Mutating a nanobody against a bacterial DUF4160 domain-containing protein

Target sequence: MPEVCSFYGIKIVFYYRDHLPPHFHAIYGDDEATILIDDLALDDGWLPRRALRLVLEWAAIHQPELAQVWELARAQEPLGRIDPLE

Starting nanobody: DVQLVESGGGLVQAGGSLRLSCAASGFTPDYFYEYWGRQAPGKGREWVSGIYVDVDFTAYASSVKGRFTISRDNAKNTLYLQMNNLKPEDTALYYCAKTPRLGGPRRSIREYTYWGQGTQVTVSS

The predicted pose of the binder on its target:
Amino acid sequence: MPEVCSFYGIKIVFYYRDHLPPHFHAIYGDDEATILIDDLALDDGWLPRRALRLVLEWAAIHQPELAQVWELARAQEPLGRIDPLE
Amino acid sequence: DVQLVESGGGLVQAGGSLRLSCAASGFTPDYFYEYWGRQAPGKGREWVSGIYVDVDFTAYASSVKGRFTISRDNAKNTLYLQMNNLKPEDTALYYCAKTPRLGGPRRSIREYTYWGQGTQVTVSS
């Protein structure tokens, strides 16, 4: 499960050939959340409040890159990296 | 049951402004993700703007950033979209959506999403 970004103790990961709709996983310690790329809705799991806000802020900035990485992951191609939240 | 009713759409000239409202009724739990989407004729749905009140998050699609403002009146349980400097390409059916904070295990949150029927915005040149 490739990691495409990390910041403030949060890891952003994609699974290859994952199911629709397009989504990414955010991992913070023992917590994990799944977030839909198209509308930034929390789909599954949970993050502490501050971690969730940081993930959502980051995702809003990089939404086009997240959509691109989703397509690469579906095609089982190298994902690269996305810039972290500043 | 939660019911969402959009209003404030209409016909406006390019450069004009409209304010959309989405009134929610019914007893709802804490912590919602609320957003505006739009659908132009012959096109798919497009996310416009979203708000997560619990985590103080707002965001906008790049096509509307700087022109549209999402806001919420908690006392009225009403979501707003202030649309300024409207362009013909903003013409669409605008709808609001609310999702619960968490869906069920291994289920998409979309199965628990409440949708309005939409309000038409038409921008003439």

The site on the target combines an aspartate-rich stretch of strands and loops, from Leu36 to Trp46, with a helical face bearing Arg49, Leu52, Arg53, Leu56 and Glu57. Numbering runs sequentially along each chain, not by an antibody scheme. Every mutation is in the binder, and each mutant is compared with the parent, the best design so far. Nothing was measured in a lab: all structures and effects are computed predictions.

1. In CDR2, Tyr52 hydrogen-bonds to the backbone of target Leu42 and rests on Leu56, while Val55 lies against target Arg49 and Arg53. What does Tyr52Met/Val55Asn do? Prediction: Computed binding goes down sharply, and the model finds no reliable pose. Losing the tyrosine's ring and hydroxyl is a plausible cause, though the polar Asn55 may contribute.

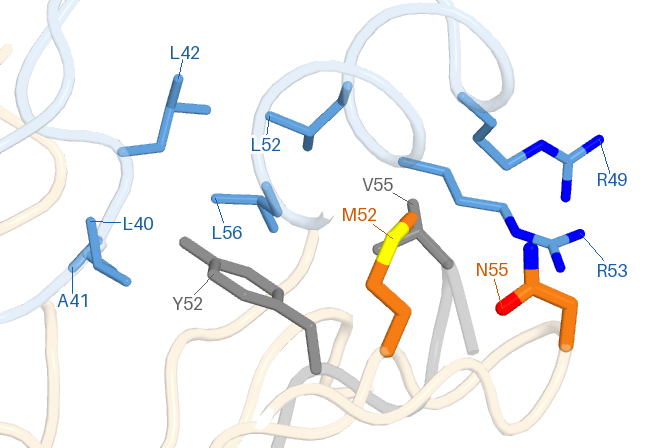
Tyr52Met/Val55Asn, with old side chains gray, new ones orange, and target residues, including Leu42, Arg49, Arg53 and Leu56, blue. Each close-up shows one of several predicted models, with close polar atoms joined by dashes; the text counts only contacts that most of the models share.

2. Asp54 in CDR2 grazes target Arg49, and Arg101 in CDR3 grazes target Leu42 and Trp46. How does Asp54Phe/Arg101Gly fare? Prediction: Computed binding is about unchanged, and the parent stays. Phe54 meets target Trp46 and Arg49, but Gly101 makes no lasting contact and binder Ile109 releases target Asp43. Gains and losses may cancel.

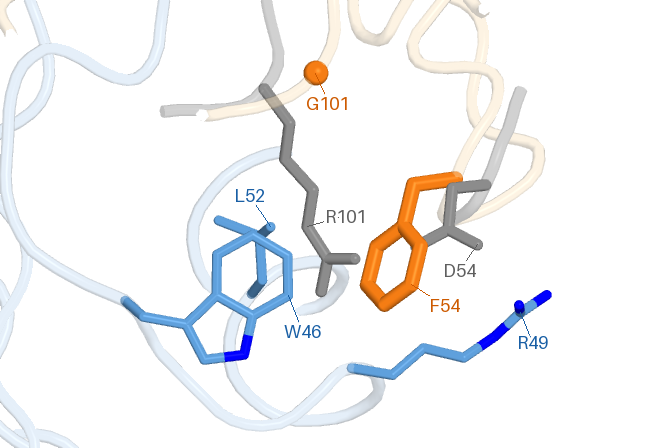
Asp54Phe/Arg101Gly with target Trp46, Arg49 and Leu52.

3. Ile109 in CDR3 touches target Asp43 and bonds to it through its own backbone, while Asp54 and Val55 sit by target Arg49. What follows from Asp54Gln/Val55Ala/Ile109Trp? Prediction: The calculation disfavors it. Trp109 lies against target Pro21, Leu36 and Asp39 instead, and Gln54 and Ala55 hold no steady contact. The new packing apparently fails to repay those losses.

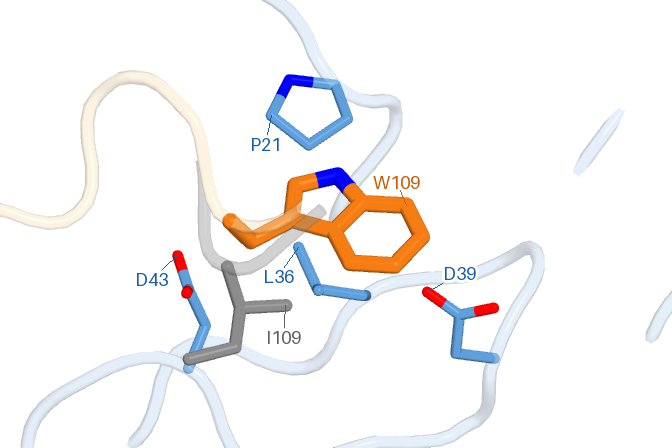
Ile109Trp, with the parent overlaid on the new pose, beside target Pro21, Leu36, Asp39 and Asp43.

4. Phe57 in CDR2 covers target Leu56 and Glu57, and Ser108 in CDR3 hydrogen-bonds to target Asp43. What about Phe57Ala/Ser108His? Prediction: Computed binding goes up, and this mutant becomes the parent. Ala57 touches target Arg53, while His108 has no stable partner. Binder Tyr52 and Ala59 gain contact with target Leu52 and Leu56, respectively. CDR2 may settle better against the helix, but neither mutation can be credited alone.

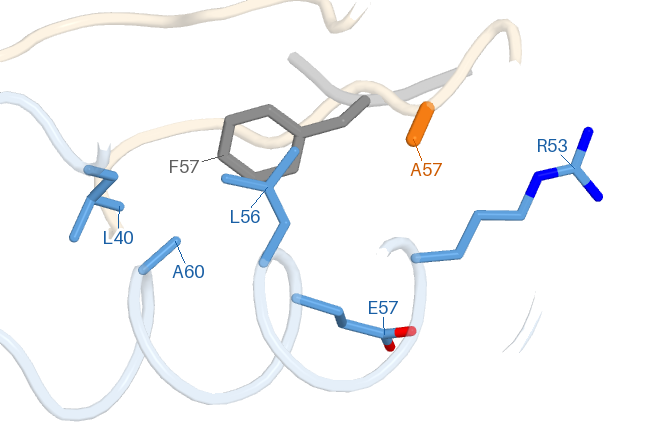
Phe57Ala with target Leu40, Arg53, Leu56, Glu57 and Ala60.

5. Tyr33 in CDR1 hydrogen-bonds to the backbone of target Asp39 and lies along Asp39, Leu40 and Ala41. Arg107 in CDR3 only brushes target Asp43. What happens with Tyr33Lys/Arg107Gln? Prediction: The mutant is far less likely to bind, by the model, which cannot place it with confidence. A flexible lysine probably cannot replace the flat ring, even beside an aspartate.

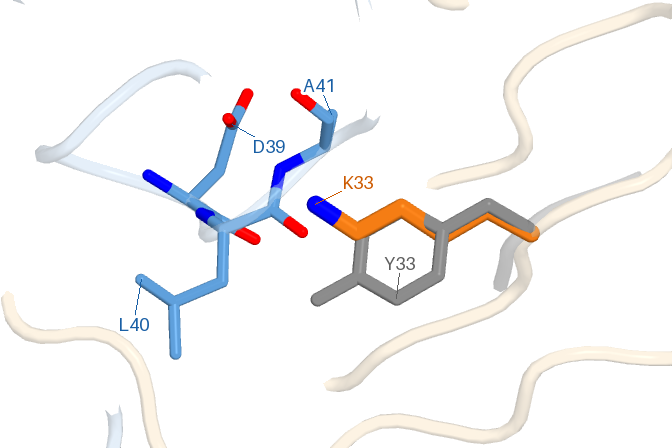
Tyr33Lys, overlaid on the parent's pose, with target Asp39, Leu40 and Ala41.

6. Ala57 touches target Arg53, Arg107 skims target Asp43, and binder His108 has no steady contact. Where does Ala57Phe/Arg107His/His108Arg lead? Prediction: Computed binding goes down. Phe57 returns to target Leu56 and Glu57, while His107 and Arg108 make only glancing contacts. Binder Tyr33 and framework Trp47 each lose an interaction with target Asp39, but these contacts alone do not explain the result.

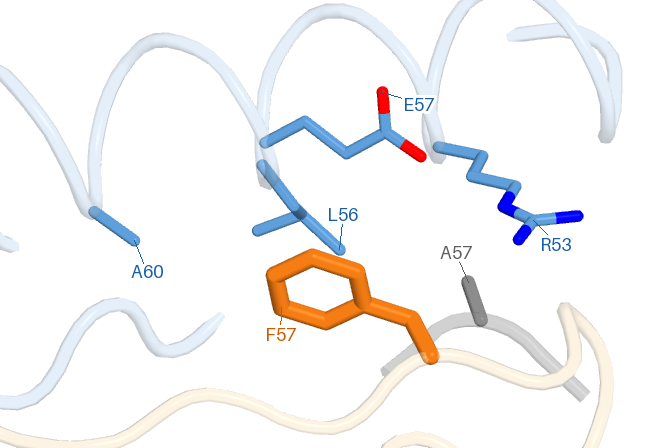
Ala57Phe with target Arg53, Leu56, Glu57 and Ala60.

7. In CDR3, Pro105 has no lasting contact, whereas Arg110 leans on target Leu36 and forms a salt bridge with target Asp38. How does Pro105Lys/Arg110Ser compare? Prediction: It is disfavored by the calculation. Neither new residue engages the target. Net charge is preserved, which suggests that positive charge must sit where it can reach an aspartate.

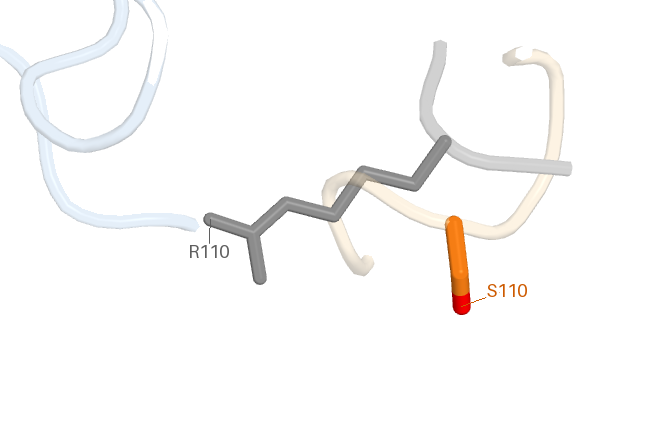
Arg110Ser, with the parent overlaid on the new pose and no target residue near enough to draw.

8. Gly50 in CDR2 lightly touches target Leu56, Arg106 in CDR3 brushes target Asp43, and Arg110 pairs with target Asp38. What does Gly50Val/Arg106Tyr/Arg110Tyr bring? Prediction: Computed binding goes down steeply, leaving no trustworthy pose. Removing two positive charges near an acidic surface could be responsible, as could crowding by Val50.

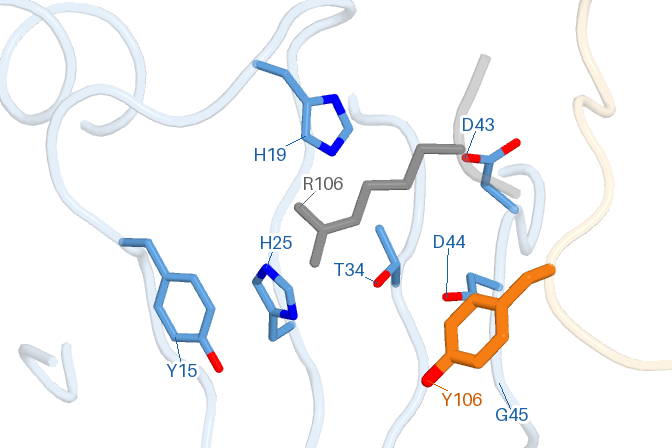
Arg106Tyr, overlaid on the parent's pose, with target residues including Asp43, Asp44 and Gly45.

9. Ala57 rests on target Arg53, binder Pro105 lacks a partner, and Arg107 grazes target Asp43. What is the effect of Ala57Phe/Pro105Arg/Arg107His? Prediction: The calculation favors this mutant, making it the parent. Phe57 covers target Leu56 and Glu57, His107 skims target Asp43 and Asp44, and Arg105 has no steady contact. Binder Arg106 gains a backbone-to-backbone hydrogen bond with target Gly45. This design differs from mutant 6 only in having Arg105 and His108, so one or both may help shape CDR3 for backbone pairing.

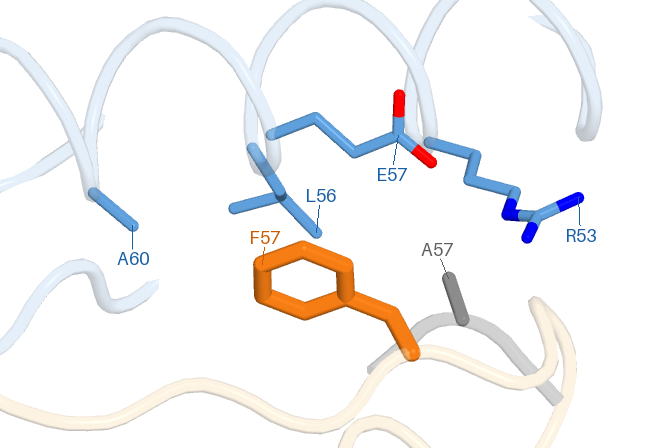
Ala57Phe beside target Arg53, Leu56, Glu57 and Ala60.

10. Tyr33 bonds to the backbone of target Asp39 and covers Leu40 and Ala41, while Phe57 sits on target Leu56 and Glu57. How does Tyr33Met/Phe57Leu do? Prediction: By the model, it is less likely to bind. Leu57 keeps the helix contacts and adds target Arg53, but Met33 reaches only target Ala41, and binder Tyr35 and Tyr52 lose hydrogen bonds. Since position 57 has accepted alanine, the missing tyrosine seems the likelier cause.

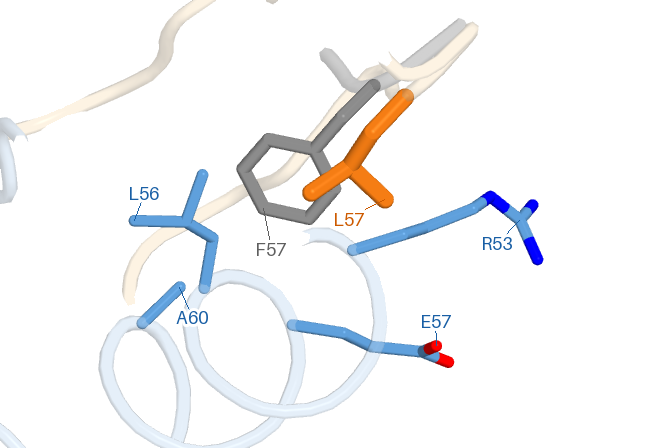
Phe57Leu with target Arg53, Leu56, Glu57 and Ala60.

11. Val55 now contacts target Arg49 and Leu52, and its CDR2 neighbor Asp56 skims target Arg49 and Arg53. Ile109 lies on target Leu42 and Asp43, pairing backbones with the latter. What comes of Val55Trp/Asp56Glu/Ile109Trp? Prediction: It is strongly disfavored by the calculation. Both tryptophans keep the old packing partners and Glu56 has none, but the backbone bonds from binder positions 54, 106 and 109 disappear. The added bulk probably disturbs the loops' alignment.

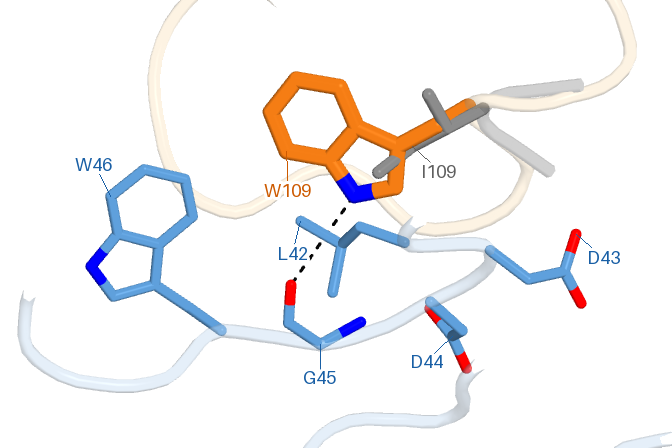
Ile109Trp with target Leu42, Asp43, Asp44, Gly45 and Trp46.

12. Tyr33 spans target Asp39 to Ala41, and Arg110 now touches target Pro21 and Leu36 while forming a salt bridge with Asp43. What about Tyr33Trp/Arg110Glu? Prediction: Computed binding goes far down, and no dependable pose emerges. Glutamate would be expected to repel the target's aspartates, and tryptophan lacks the tyrosine's hydroxyl; either could matter.

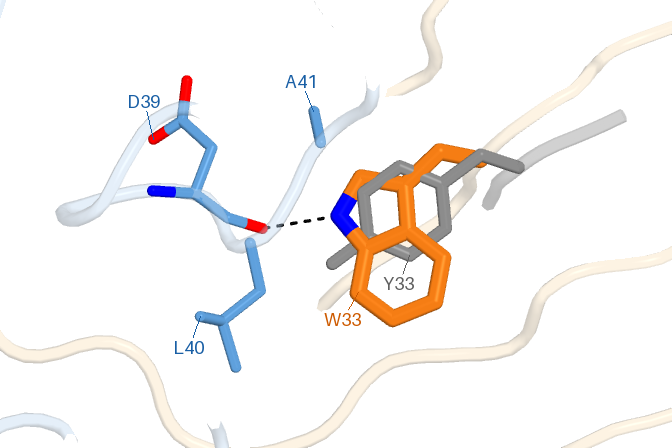
Tyr33Trp with target Asp39, Leu40 and Ala41.

13. Tyr33 bonds to the target backbone at Asp39, Tyr52 does so at Leu40 and Leu42, and Ile109 at Asp43. How does Tyr33Val/Tyr52Trp/Ile109Met fare? Prediction: The model rates it much less likely to bind. The pose shifts: Val33 touches only target Ala41, Trp52 bonds to target Leu40 but not Leu42, and Met109 moves to target Leu36. Binder Arg106 and His108 also lose their backbone pairing, suggesting that hydrophobic contact cannot replace this hydrogen-bond network.

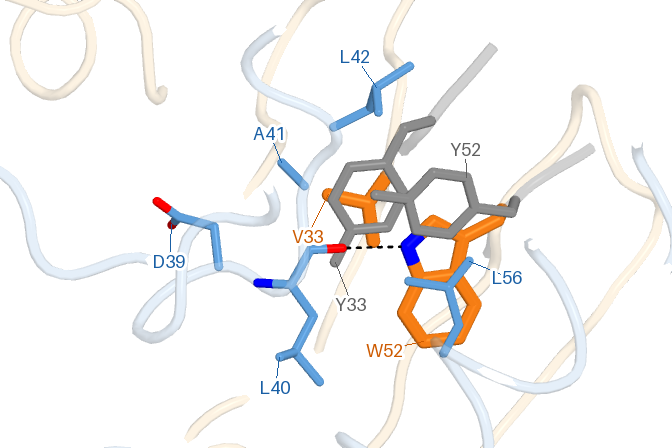
Tyr33Val/Tyr52Trp with target Asp39, Leu40, Ala41, Leu42 and Leu56.

14. Besides bonding to the target backbone, Tyr52 rests on target Leu56, while Asp56 just reaches target Arg49 and Arg53. What does Tyr52Met/Asp56Gln do? Prediction: The calculation heavily disfavors it. Met52 touches target Leu52 without those hydrogen bonds, Gln56 grazes target Arg53, and binder Asp54 gains a salt bridge to target Arg49. Mutant 1 shared Tyr52Met and fared similarly, which points to the tyrosine without isolating it.

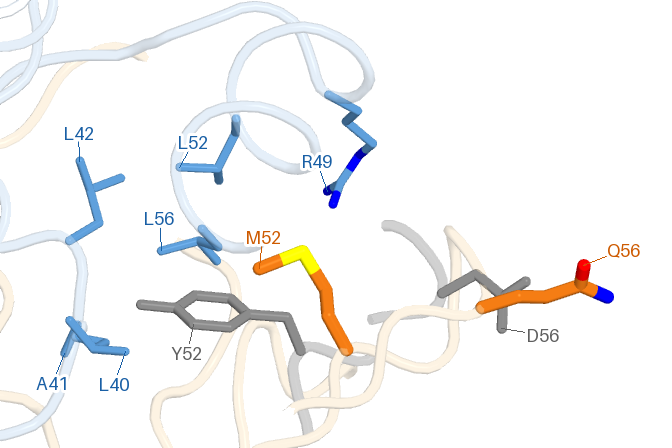
Tyr52Met/Asp56Gln with target residues including Leu40, Leu42, Arg49, Leu52 and Leu56.

15. Asp56 brushes target Arg49 and Arg53, His107 brushes target Asp43 and Asp44, and Arg110 engages target Pro21, Leu36 and Asp43. What results from Asp56Gly/His107Arg/Arg110Ser? Prediction: Computed binding goes down. Gly56 has no steady partner, Arg107 forms a salt bridge with target Asp44, and Ser110 hydrogen-bonds to target Asp43. These bonds seem not to make up for the packing and charge of Arg110.

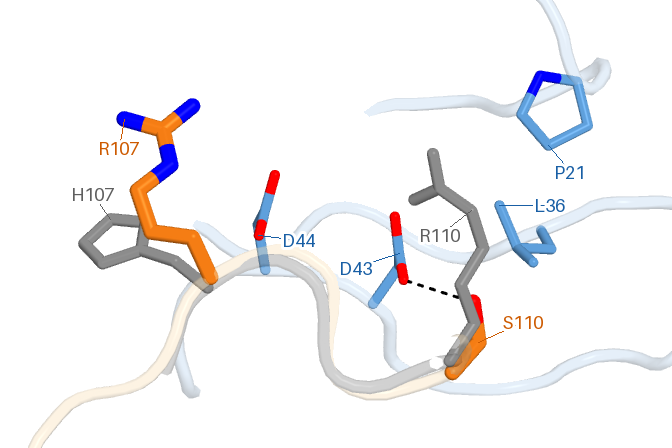
His107Arg/Arg110Ser with target Pro21, Leu36, Asp43 and Asp44.

16. Tyr35 in CDR1 touches and hydrogen-bonds to target Asp39, while Ile109 and Arg110 both hold target Asp43. How does Tyr35Val/Ile109His/Arg110His compare? Prediction: It is less likely to bind, by the model. His109 keeps its backbone pairing and bonds to target Asp39, but Val35 loses contact and His110 scarcely reaches target Asp43. Binder Arg106 and His108 lose backbone bonds too. The shorter side chains at 35 and 110 may lack the necessary reach.

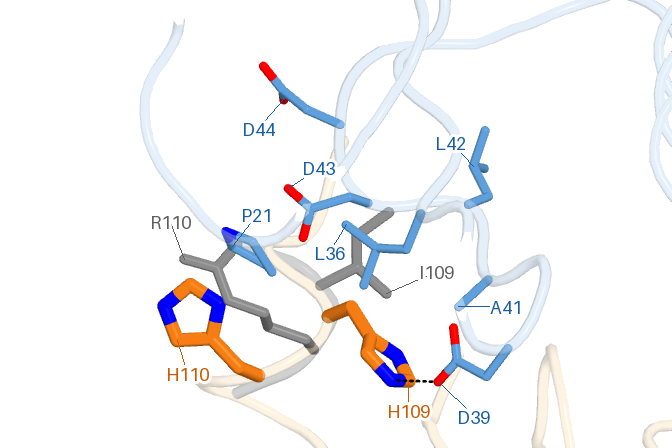
Ile109His/Arg110His with target residues including Leu36, Asp39, Ala41 and Asp43.

The best design overall is mutant 9, which differs from the start by Pro105Arg/Arg107His/Ser108His, position 57 having returned to phenylalanine. Its computed binding is far above that of the start, and its interface is predicted with confidence.

Final sequence: DVQLVESGGGLVQAGGSLRLSCAASGFTPDYFYEYWGRQAPGKGREWVSGIYVDVDFTAYASSVKGRFTISRDNAKNTLYLQMNNLKPEDTALYYCAKTPRLGGRRHHIREYTYWGQGTQVTVSS

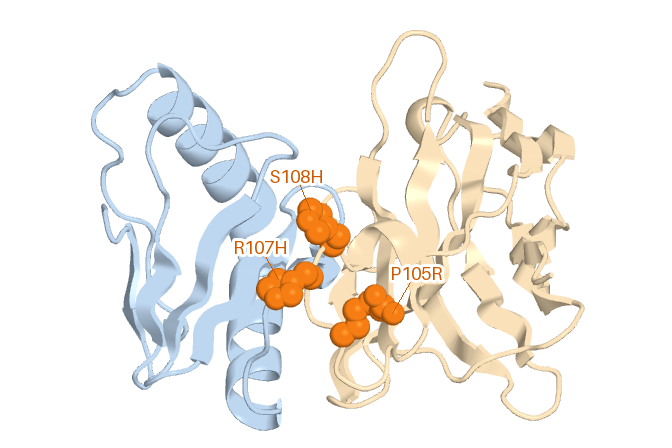
The whole final complex, with the target pale blue, the binder pale orange, and the Pro105Arg/Arg107His/Ser108His side chains as orange spheres.

The predictions favor a binder that hydrogen-bonds to the target's backbone from Asp39 to Gly45. Because mutations always came in groups, each position's role is an inference. Tyrosine suits binder positions 33 and 52, offering a ring for packing and a hydroxyl for that backbone, while Tyr35 and Trp47 hold target Asp39. Against the helix, hydrophobic Val55 and Phe57 fit, with some latitude in size at 57.

In CDR3, the predictions favor a loop that presents the backbones of residues 106, 108 and 109 to the target, with isoleucine at 109 and a long, positive arginine at 110 facing the aspartates. They argue against replacing the interface tyrosines, putting tryptophan at 109, shortening Arg110 or reversing its charge, and gaining side-chain contacts at the expense of backbone pairing.